The starting design is a 67-residue minibinder with two helices, and it has no well-defined predicted position on its target, 8562_t:CDS:1 from Funneliformis (possibly a single domain of that protein). All structures and binding outcomes described here come from computation, not experiment.

Target: MRKIIEFIIKYINNDKVKFNQEVARLLQAFIIDGHLNVPHAIDPVTMYNELSSTNRPPRTRLTHTRGVLRVTVSQQARQIQINDYNVISRATDMLKKAMTLSESEDYQYLSSQVNFIIKRQS

Starting design: MSFSSFSFSDFIEILEVAFDFLIGAAASNSDNGDDSASFREAVRLFAAMFPRIRQRREEEEERRRRR

Folding the sequences together gives this model.
């Protein structure tokens, strides 16, 4: 009985460990490797298409800073083979807290450009 | 200090972020089984994240005062 309980605890801890490792890999890509600083290189039409591919009808719901940030985090996650939406969501929340005001304003501007496209296409 | 815009929940969130990074980094596996390398990577990421969160809060507070 005691050994079975210890195995279950170790297995649960390994899952949490893997989750946090994946979050850390995404944070490293953005904070250490500098991907957070490049919203200017992101084409708003491409961003619109990424947001719209998750909705079968043309997108009518406006987006925001976190929405466009999450897409960029998801794109980076695909490149390093992270597919867990919970990992992407956690990393996005932590990056939003870690943005400077200048970085946040750049992502807000990107979301405004995407919203202009949304309004035109809907 | 209790009159500032800092909330206790913001402090707890920062501690949670730091703790999650240390757990994730301590468990970040090196193929060679070198826990020291994983720990150093965790410390590096924490050292980069924590000042950014502090700076963001200070910028928001300064912006509010200038209004």
């Amino acid at each position: 009985m005691r050994k079975i309980i210890e195995f279950i605890i170790k297995y649960i801890n390994n899952d949490k460990v893997k989750f946090n490792q994946e979050v850390a890999r995404l944070l490293q890509a953005f904070i250490i490797d500098g991907h957070l600083n490049v919203p200017h290189a992101i084409d708003p039409v491409t961003m619109y298409n990424e947001l719209s591919s998750t909705n079968r009808p043309p997108r009518t719901r406006l987006t925001h800073t976190r929405g466009v940030l999450r897409v960029t985090v998801s794109q980076q996650a695909r490149q390093i083979q992270i597919n867990d939406y919970n990992v992407i969501s956690r990393a996005t929340d932590m990056l939003k807290k870690a943005m400077t005001l200048s970085e946040s304003e750049d992502y807000q501007y990107l979301s405004s450009q995407v919203n202009f496209i949304i309004k035109r296409q809907s | 200090m209790s009159f500032s815009s800092f909330s206790f929940s913001d402090f707890i969130e920062i501690l949670e972020v730091a703790f999650d990074f240390l757990i994730g980094a301590a468990a970040s596996n090196s193929d060679n089984g070198d826990d020291s390398a994983s720990f150093r990577e965790a410390v590096r990421l924490f050292a980069a994240m924590f000042p950014r969160i502090r700076q963001r809060r200070e910028e928001e507070e300064e912006r509010r005062r200038r209004r």

## Variant 1

I14V/D20A/L22A/I53V is predicted to help binding greatly. The binder now settles into a defined pose, with A20 against target N20 and Q21 and a backbone hydrogen bond to the latter. V53, on the second helix, meets target K97 and A98, while V14 and A22 only graze the target. A small side chain at 20 may let the first helix approach closely, although no change is tested alone. This becomes the working design.

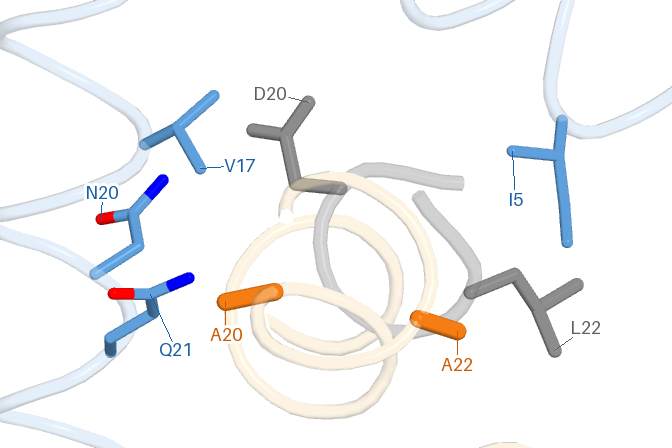
D20A and L22A near target I5, V17, N20 and Q21, with the old binder laid onto the new pose (old side chains gray, new orange, target blue). Dashes in these pictures mark polar contacts in a single prediction; the description keeps to bonds found in a majority of the models.

## Variant 2

What E16M/F21G/A26S/E41D does in the model is reduce binding sharply. M16 gives up the salt bridge to target K16 and the contact with target I12, and G21 removes the ring that lay against target Q21 and R25. The pose shifts, and binder M49 leaves target L36 and A98, suggesting that the first helix helps position the second.

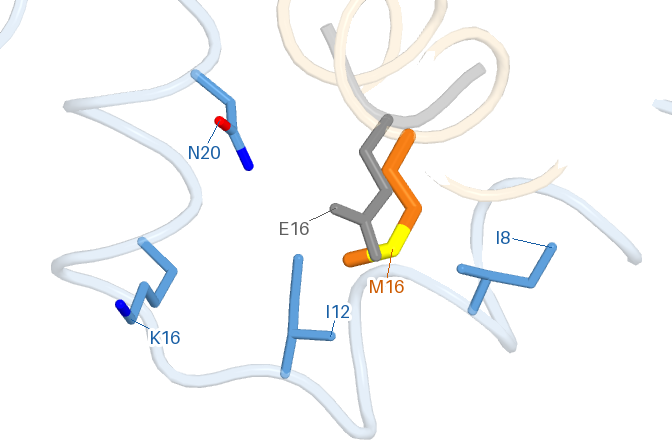
E16M beside target I8, I12, K16 and N20.

## Variant 3

L15A/D35V/S36E/V53I may render the binder more potent than the working design, with a clear predicted gain. Restored I53 meets target K97 and A98 just as valine did, the other new residues make no lasting contact, and binder R56 loses a hydrogen bond to target S104. The contacts do not explain the improvement. All four changes are carried into the working design.

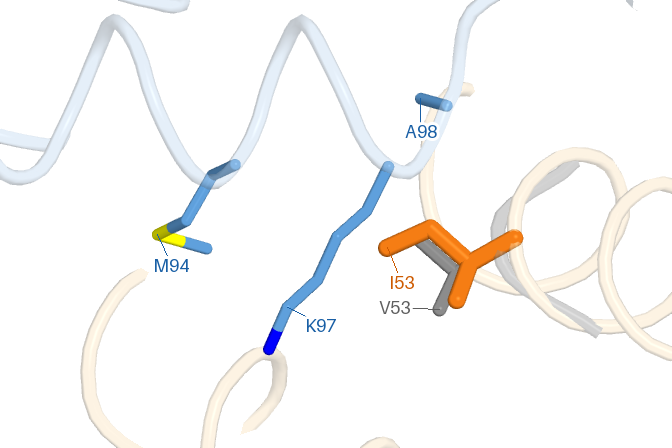
V53I beside target M94, K97 and A98.

## Variant 4

The V17A/G24P/L45I/E59K variant is predicted to be a much weaker binder, with no reliable pose. Binder V17 had rested among target N20, V23, A24 and M94, and L45 against target A24 and I31. Shrinking one and reshaping the other could loosen this nonpolar core, while proline at 24 may distort the first helix.

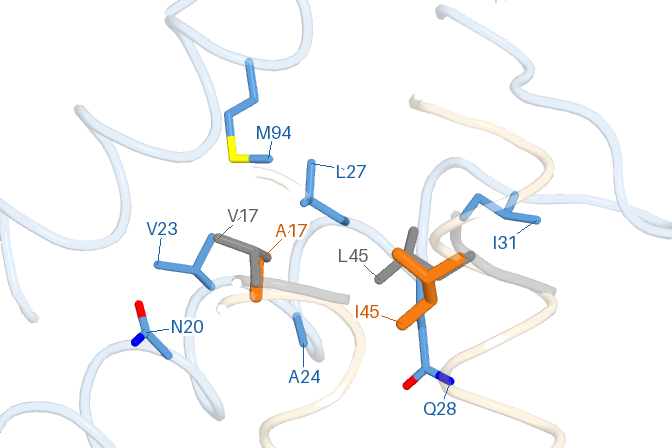
V17A and L45I with target V23, A24, I31 and M94.

## Variant 5

E13D/I23V/R44D/E59S leaves the binder far weaker in the prediction. The shorter D13 keeps the salt bridge to target K97 and adds another to target R90, but no longer lies against target M94. D44 loses arginine's glancing contacts with the target loop around D33, where like charges may repel. The extra salt bridge evidently does not rescue the combination.

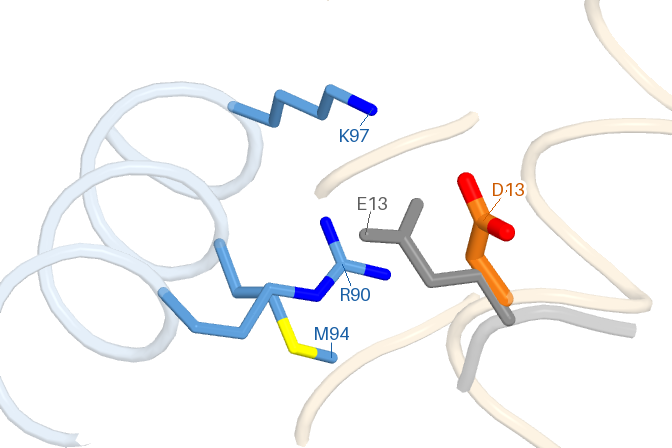
E13D with target R90, M94 and K97.

## Variant 6

F21Q/A27F/A48S/M49F pushes predicted binding steeply downward. Binder residue 21 trades contact with target Q21 and R25 for a hydrogen bond to target Q28. F49 gains target I31 and L95 but loses M94, S48 bonds to the backbone of target G34, and F27 reaches target I8 and I12. These new contacts may be poor substitutes for the fit of F21 and M49.

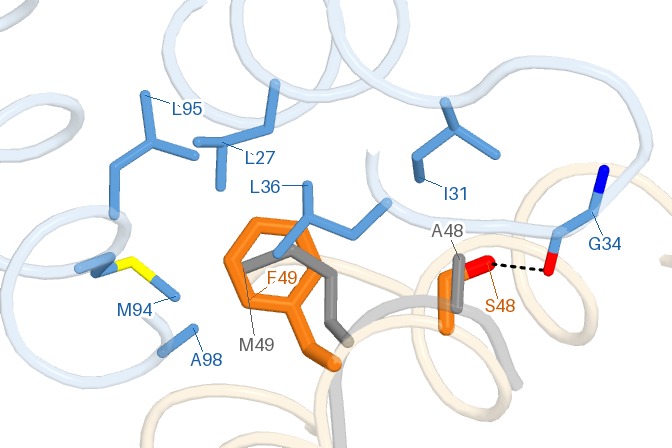
M49F and A48S with target L27, I31, G34, L36, M94 and L95.

## Variant 7

F11Y/A20D/E36A/M49L is expected to hurt binding badly. L49 retains only target L36 from methionine's pocket, losing L27, M94 and A98, perhaps because the branched chain cannot reach as far. D20 forms hydrogen bonds to target Y11 and N20, but neighbouring binder F21 loses its contact with target Q21. Binder positions 11 and 36 stay clear of the interface.

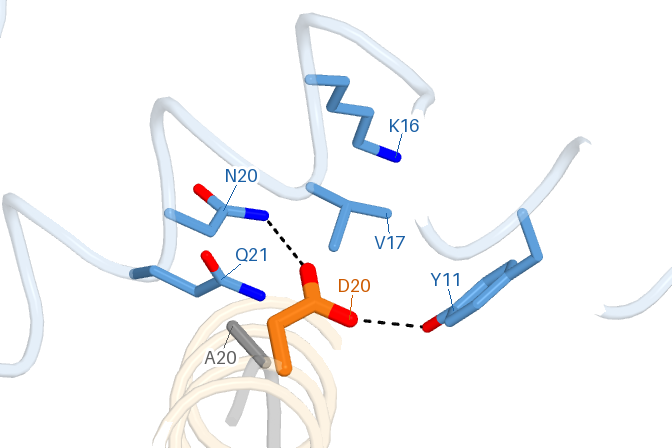
A20D with target Y11, V17, N20 and Q21.

## Variant 8

The computed effect of E13M/E16R/A27V/M49V is a large drop in binding. The salt bridges to target K97 and K16 both disappear, and R16 brings positive charge near the latter. V49 leaves methionine's pocket and touches only target I31, while binder A20 and F21 lose their hold on target Q21. Lost charge pairing and an underfilled pocket are both plausible causes.

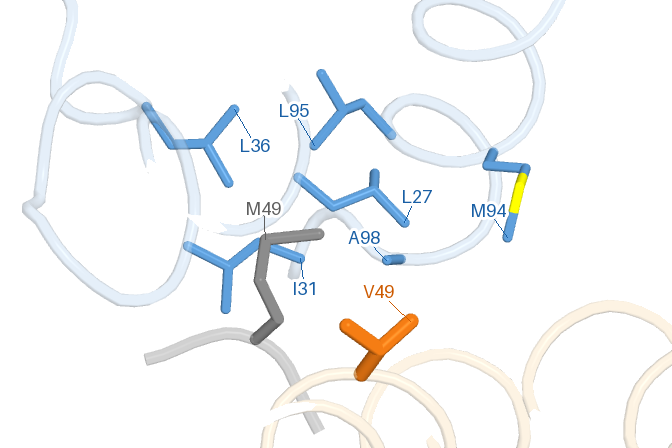
M49V with target L27, I31, L36, M94 and A98.

## Variant 9

E16L/F21Y/E41V/I53V may render the binder much less potent, as the prediction finds no dependable pose. Leucine cannot replace the salt bridge to target K16, and tyrosine adds a hydroxyl to the ring that sat on target Q21, A24 and R25. V53 was compatible with a defined pose earlier, so it is a less likely cause.

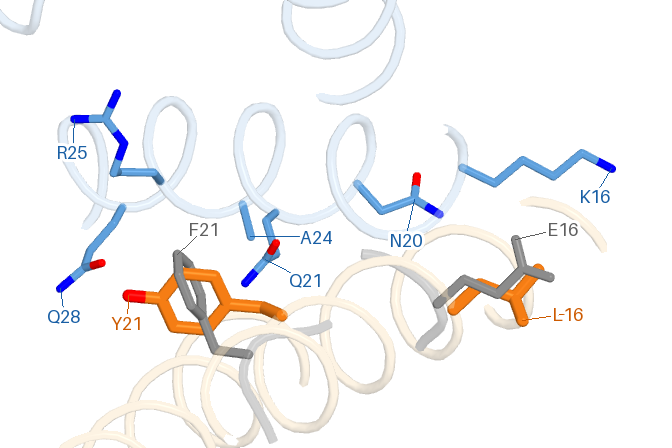
F21Y and E16L with target K16, Q21, A24 and R25.

## Variant 10

The F21L/M49V/R52M/R56F variant is modelled as far weaker than the working design and has no settled pose. Binder R52 had paired with target E103 and hydrogen-bonded to the backbone of target L36 and A98, while R56 bonded to the backbone of target M99. Nonpolar side chains cannot supply these bonds, and the packing residues at 21 and 49 shrink at the same time.

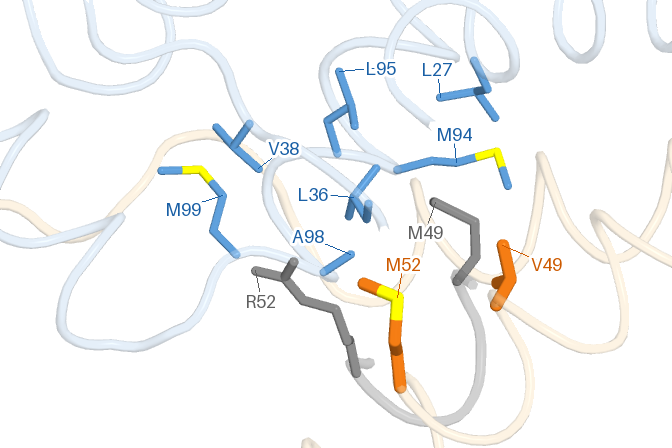
R52M and M49V laid onto the earlier pose, with target L27, L36, A98 and M99.

## Variant 11

E13Q/G24I/A48M/I53Q leaves predicted binding much weaker, without a defined pose. Q13 lacks the charge that paired with target K97, and Q53 places a polar group where isoleucine met target K97 and A98. Binder G24 lay near target V17 and Q21, and A48 against target I31, so bulkier replacements may crowd the interface.

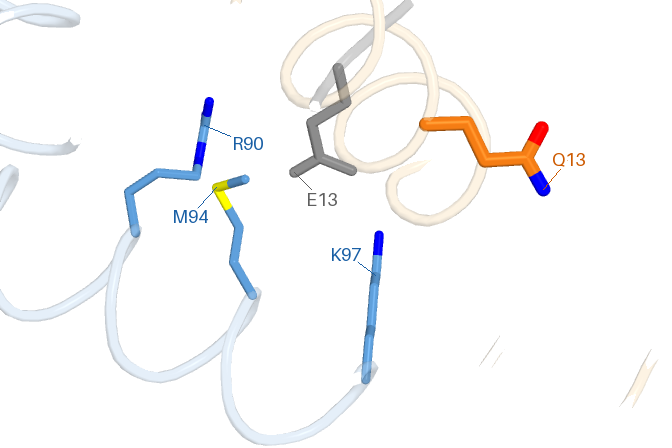
E13Q laid onto the earlier pose, with target R90, M94 and K97.

## Variant 12

V17F/F21G/R44I/M49Y pushes predicted binding downward, by a clear but not drastic margin. F17 keeps target V23 and M94 but loses N20 and A24, G21 makes almost no contact, and binder D10 loses its salt bridge to target K97. Y49 spreads across the pocket, though without target M94, and bonds to the backbone of target L27, which may offset some of the loss.

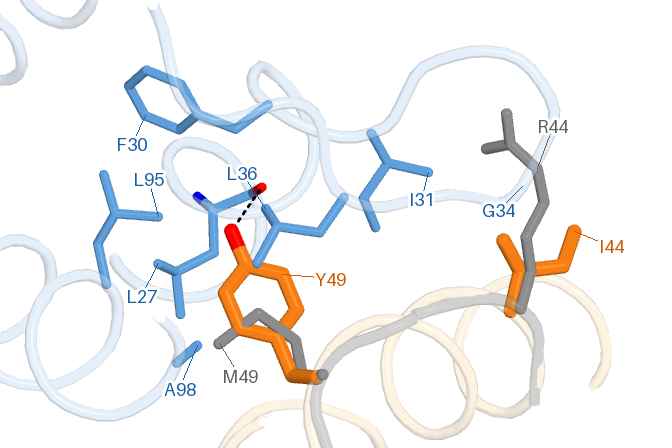
M49Y and R44I with target L27, I31, G34, L36 and L95.

## Variant 13

F8R/A20D/F21Y/A27E is predicted to hurt binding severely. D20 hydrogen-bonds to target N20 but loses the backbone bond to target Q21, and Y21 exchanges target Q21 and R25 for Q28. Binder V17 and L45 also shed contacts, with target N20 and I31 respectively. The added polar groups seem to unsettle the close fit of the helices.

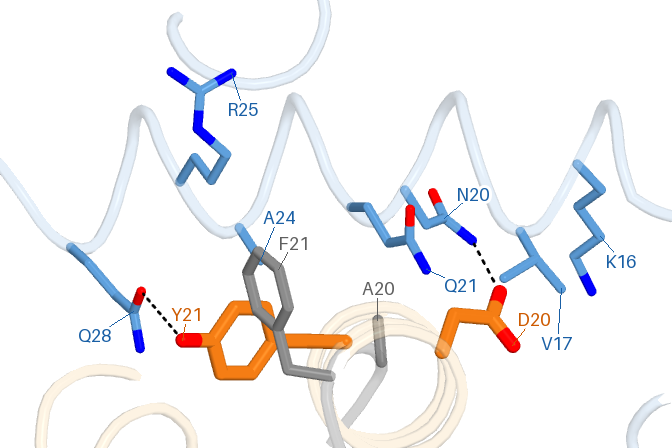
A20D and F21Y with target N20, Q21, R25 and Q28.

## Variant 14

What M49I/R52H/I53W/E59T does is reduce modelled binding greatly, leaving no reliable pose. All four changes fall on the second helix. Histidine is shorter than arginine and mostly neutral, so it is unlikely to preserve the salt bridge to target E103. I49 may fit methionine's pocket poorly, and W53 may be too bulky beside target K97 and A98.

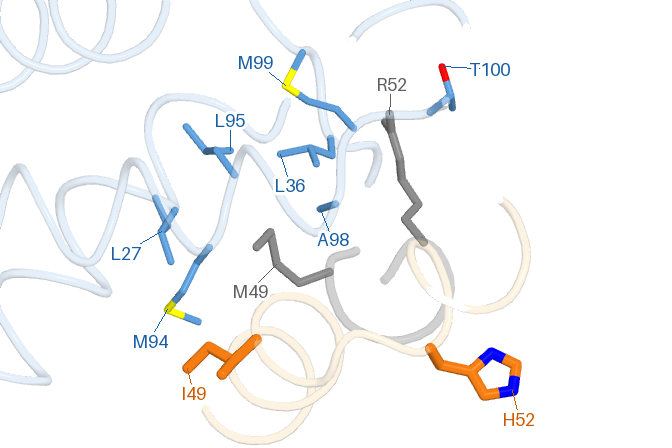
R52H and M49I laid onto the earlier pose, with target L27, L36, M94 and A98.

## Variant 15

F21W/E41M/M49W/E60K may render the binder far less potent, according to the prediction. W49 keeps all of methionine's partners and adds target L95. However, binder W21 and A20 both lose target Q21, and binder V17 loses target N20. The larger rings may prop the first helix away, a cost that new contacts from K60 and E59 to target L101 do not repay.

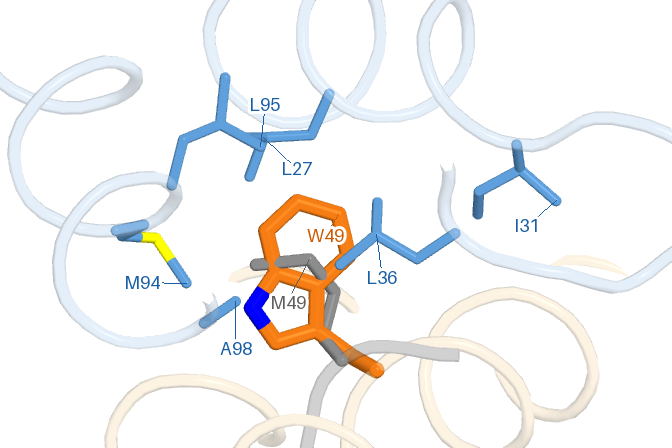
M49W with target L27, L36, M94, L95 and A98.

## Variant 16

The E13D/F21L/A27V/R44P variant is predicted to bind much more weakly. D13 pairs with target R90 in place of K97 and loses target M94. L21 keeps only target A24 of the surface phenylalanine covered, and P44 may disrupt the second helix just before binder L45.

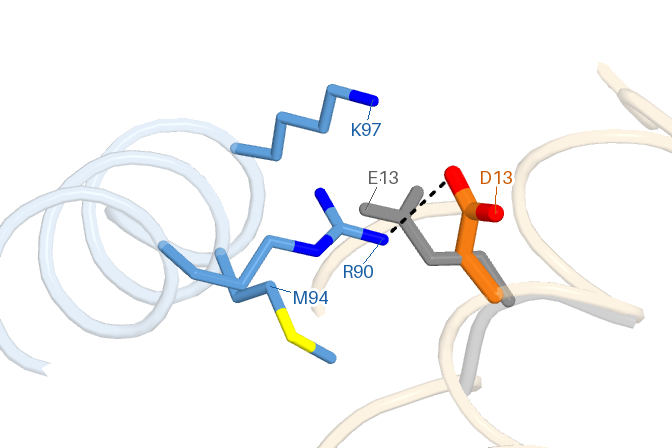
E13D with target R90, M94 and K97.

## Variant 17

D10H/E13D/R56D/E59Q leaves the binder far weaker by computation. H10 rests on target M94 and K97, and D13 again turns to target R90, so neither forms a salt bridge with target K97. D56 and Q59 release target L101, and the bond to the target M99 backbone is gone. The pose shifts, with binder M49 and R52 losing contacts to target L36, consistent with weaker anchoring of both helices.

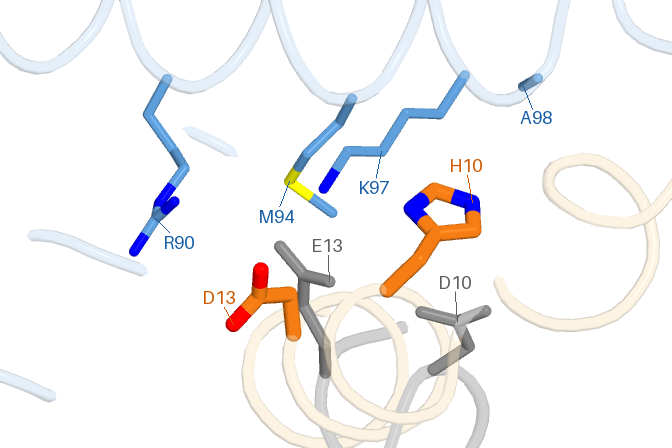
E13D and D10H with target R90, M94, K97 and A98.

## Final design and target preferences

The best design is variant 3, which differs from the start by I14V/L15A/D20A/L22A/D35V/S36E. It has a confidently modelled interface and far better predicted binding than the starting design.

Final design: MSFSSFSFSDFIEVAEVAFAFAIGAAASNSDNGDVEASFREAVRLFAAMFPRIRQRREEEEERRRRR

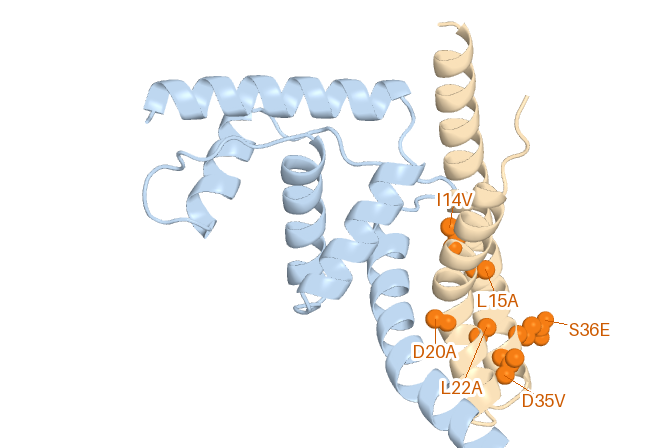
The final complex, with the target pale blue, the binder pale orange and side chains that differ from the start as orange spheres.

Because changes always come in groups, preferences at single positions are inferences. On the binder's first helix, the predictions favor acidic D10 and E13 facing target K97, and E16 facing target K16. Glutamate at 13 also reaches target M94, which aspartate does not. They favor compact V17 and A20 against the target helix around N20, and phenylalanine at 21 across target Q21, A24 and R25.

On the second helix, they favor nonpolar L45 and small A48 at target I31, flexible M49 among target L27, L36, M94 and A98, and an aliphatic I53 by target K97 and A98. Long, basic R52 and R56 donate hydrogen bonds to the target backbone, with R52 also pairing with target E103. Binder E59 rests on target L101, and R63 pairs with target E105.

The predictions disfavor combinations that remove these charges, restore aspartate at 20, replace F21 or M49 with smaller or larger residues, or put proline in a helix. Added contacts do not appear to make up for disturbing this fit.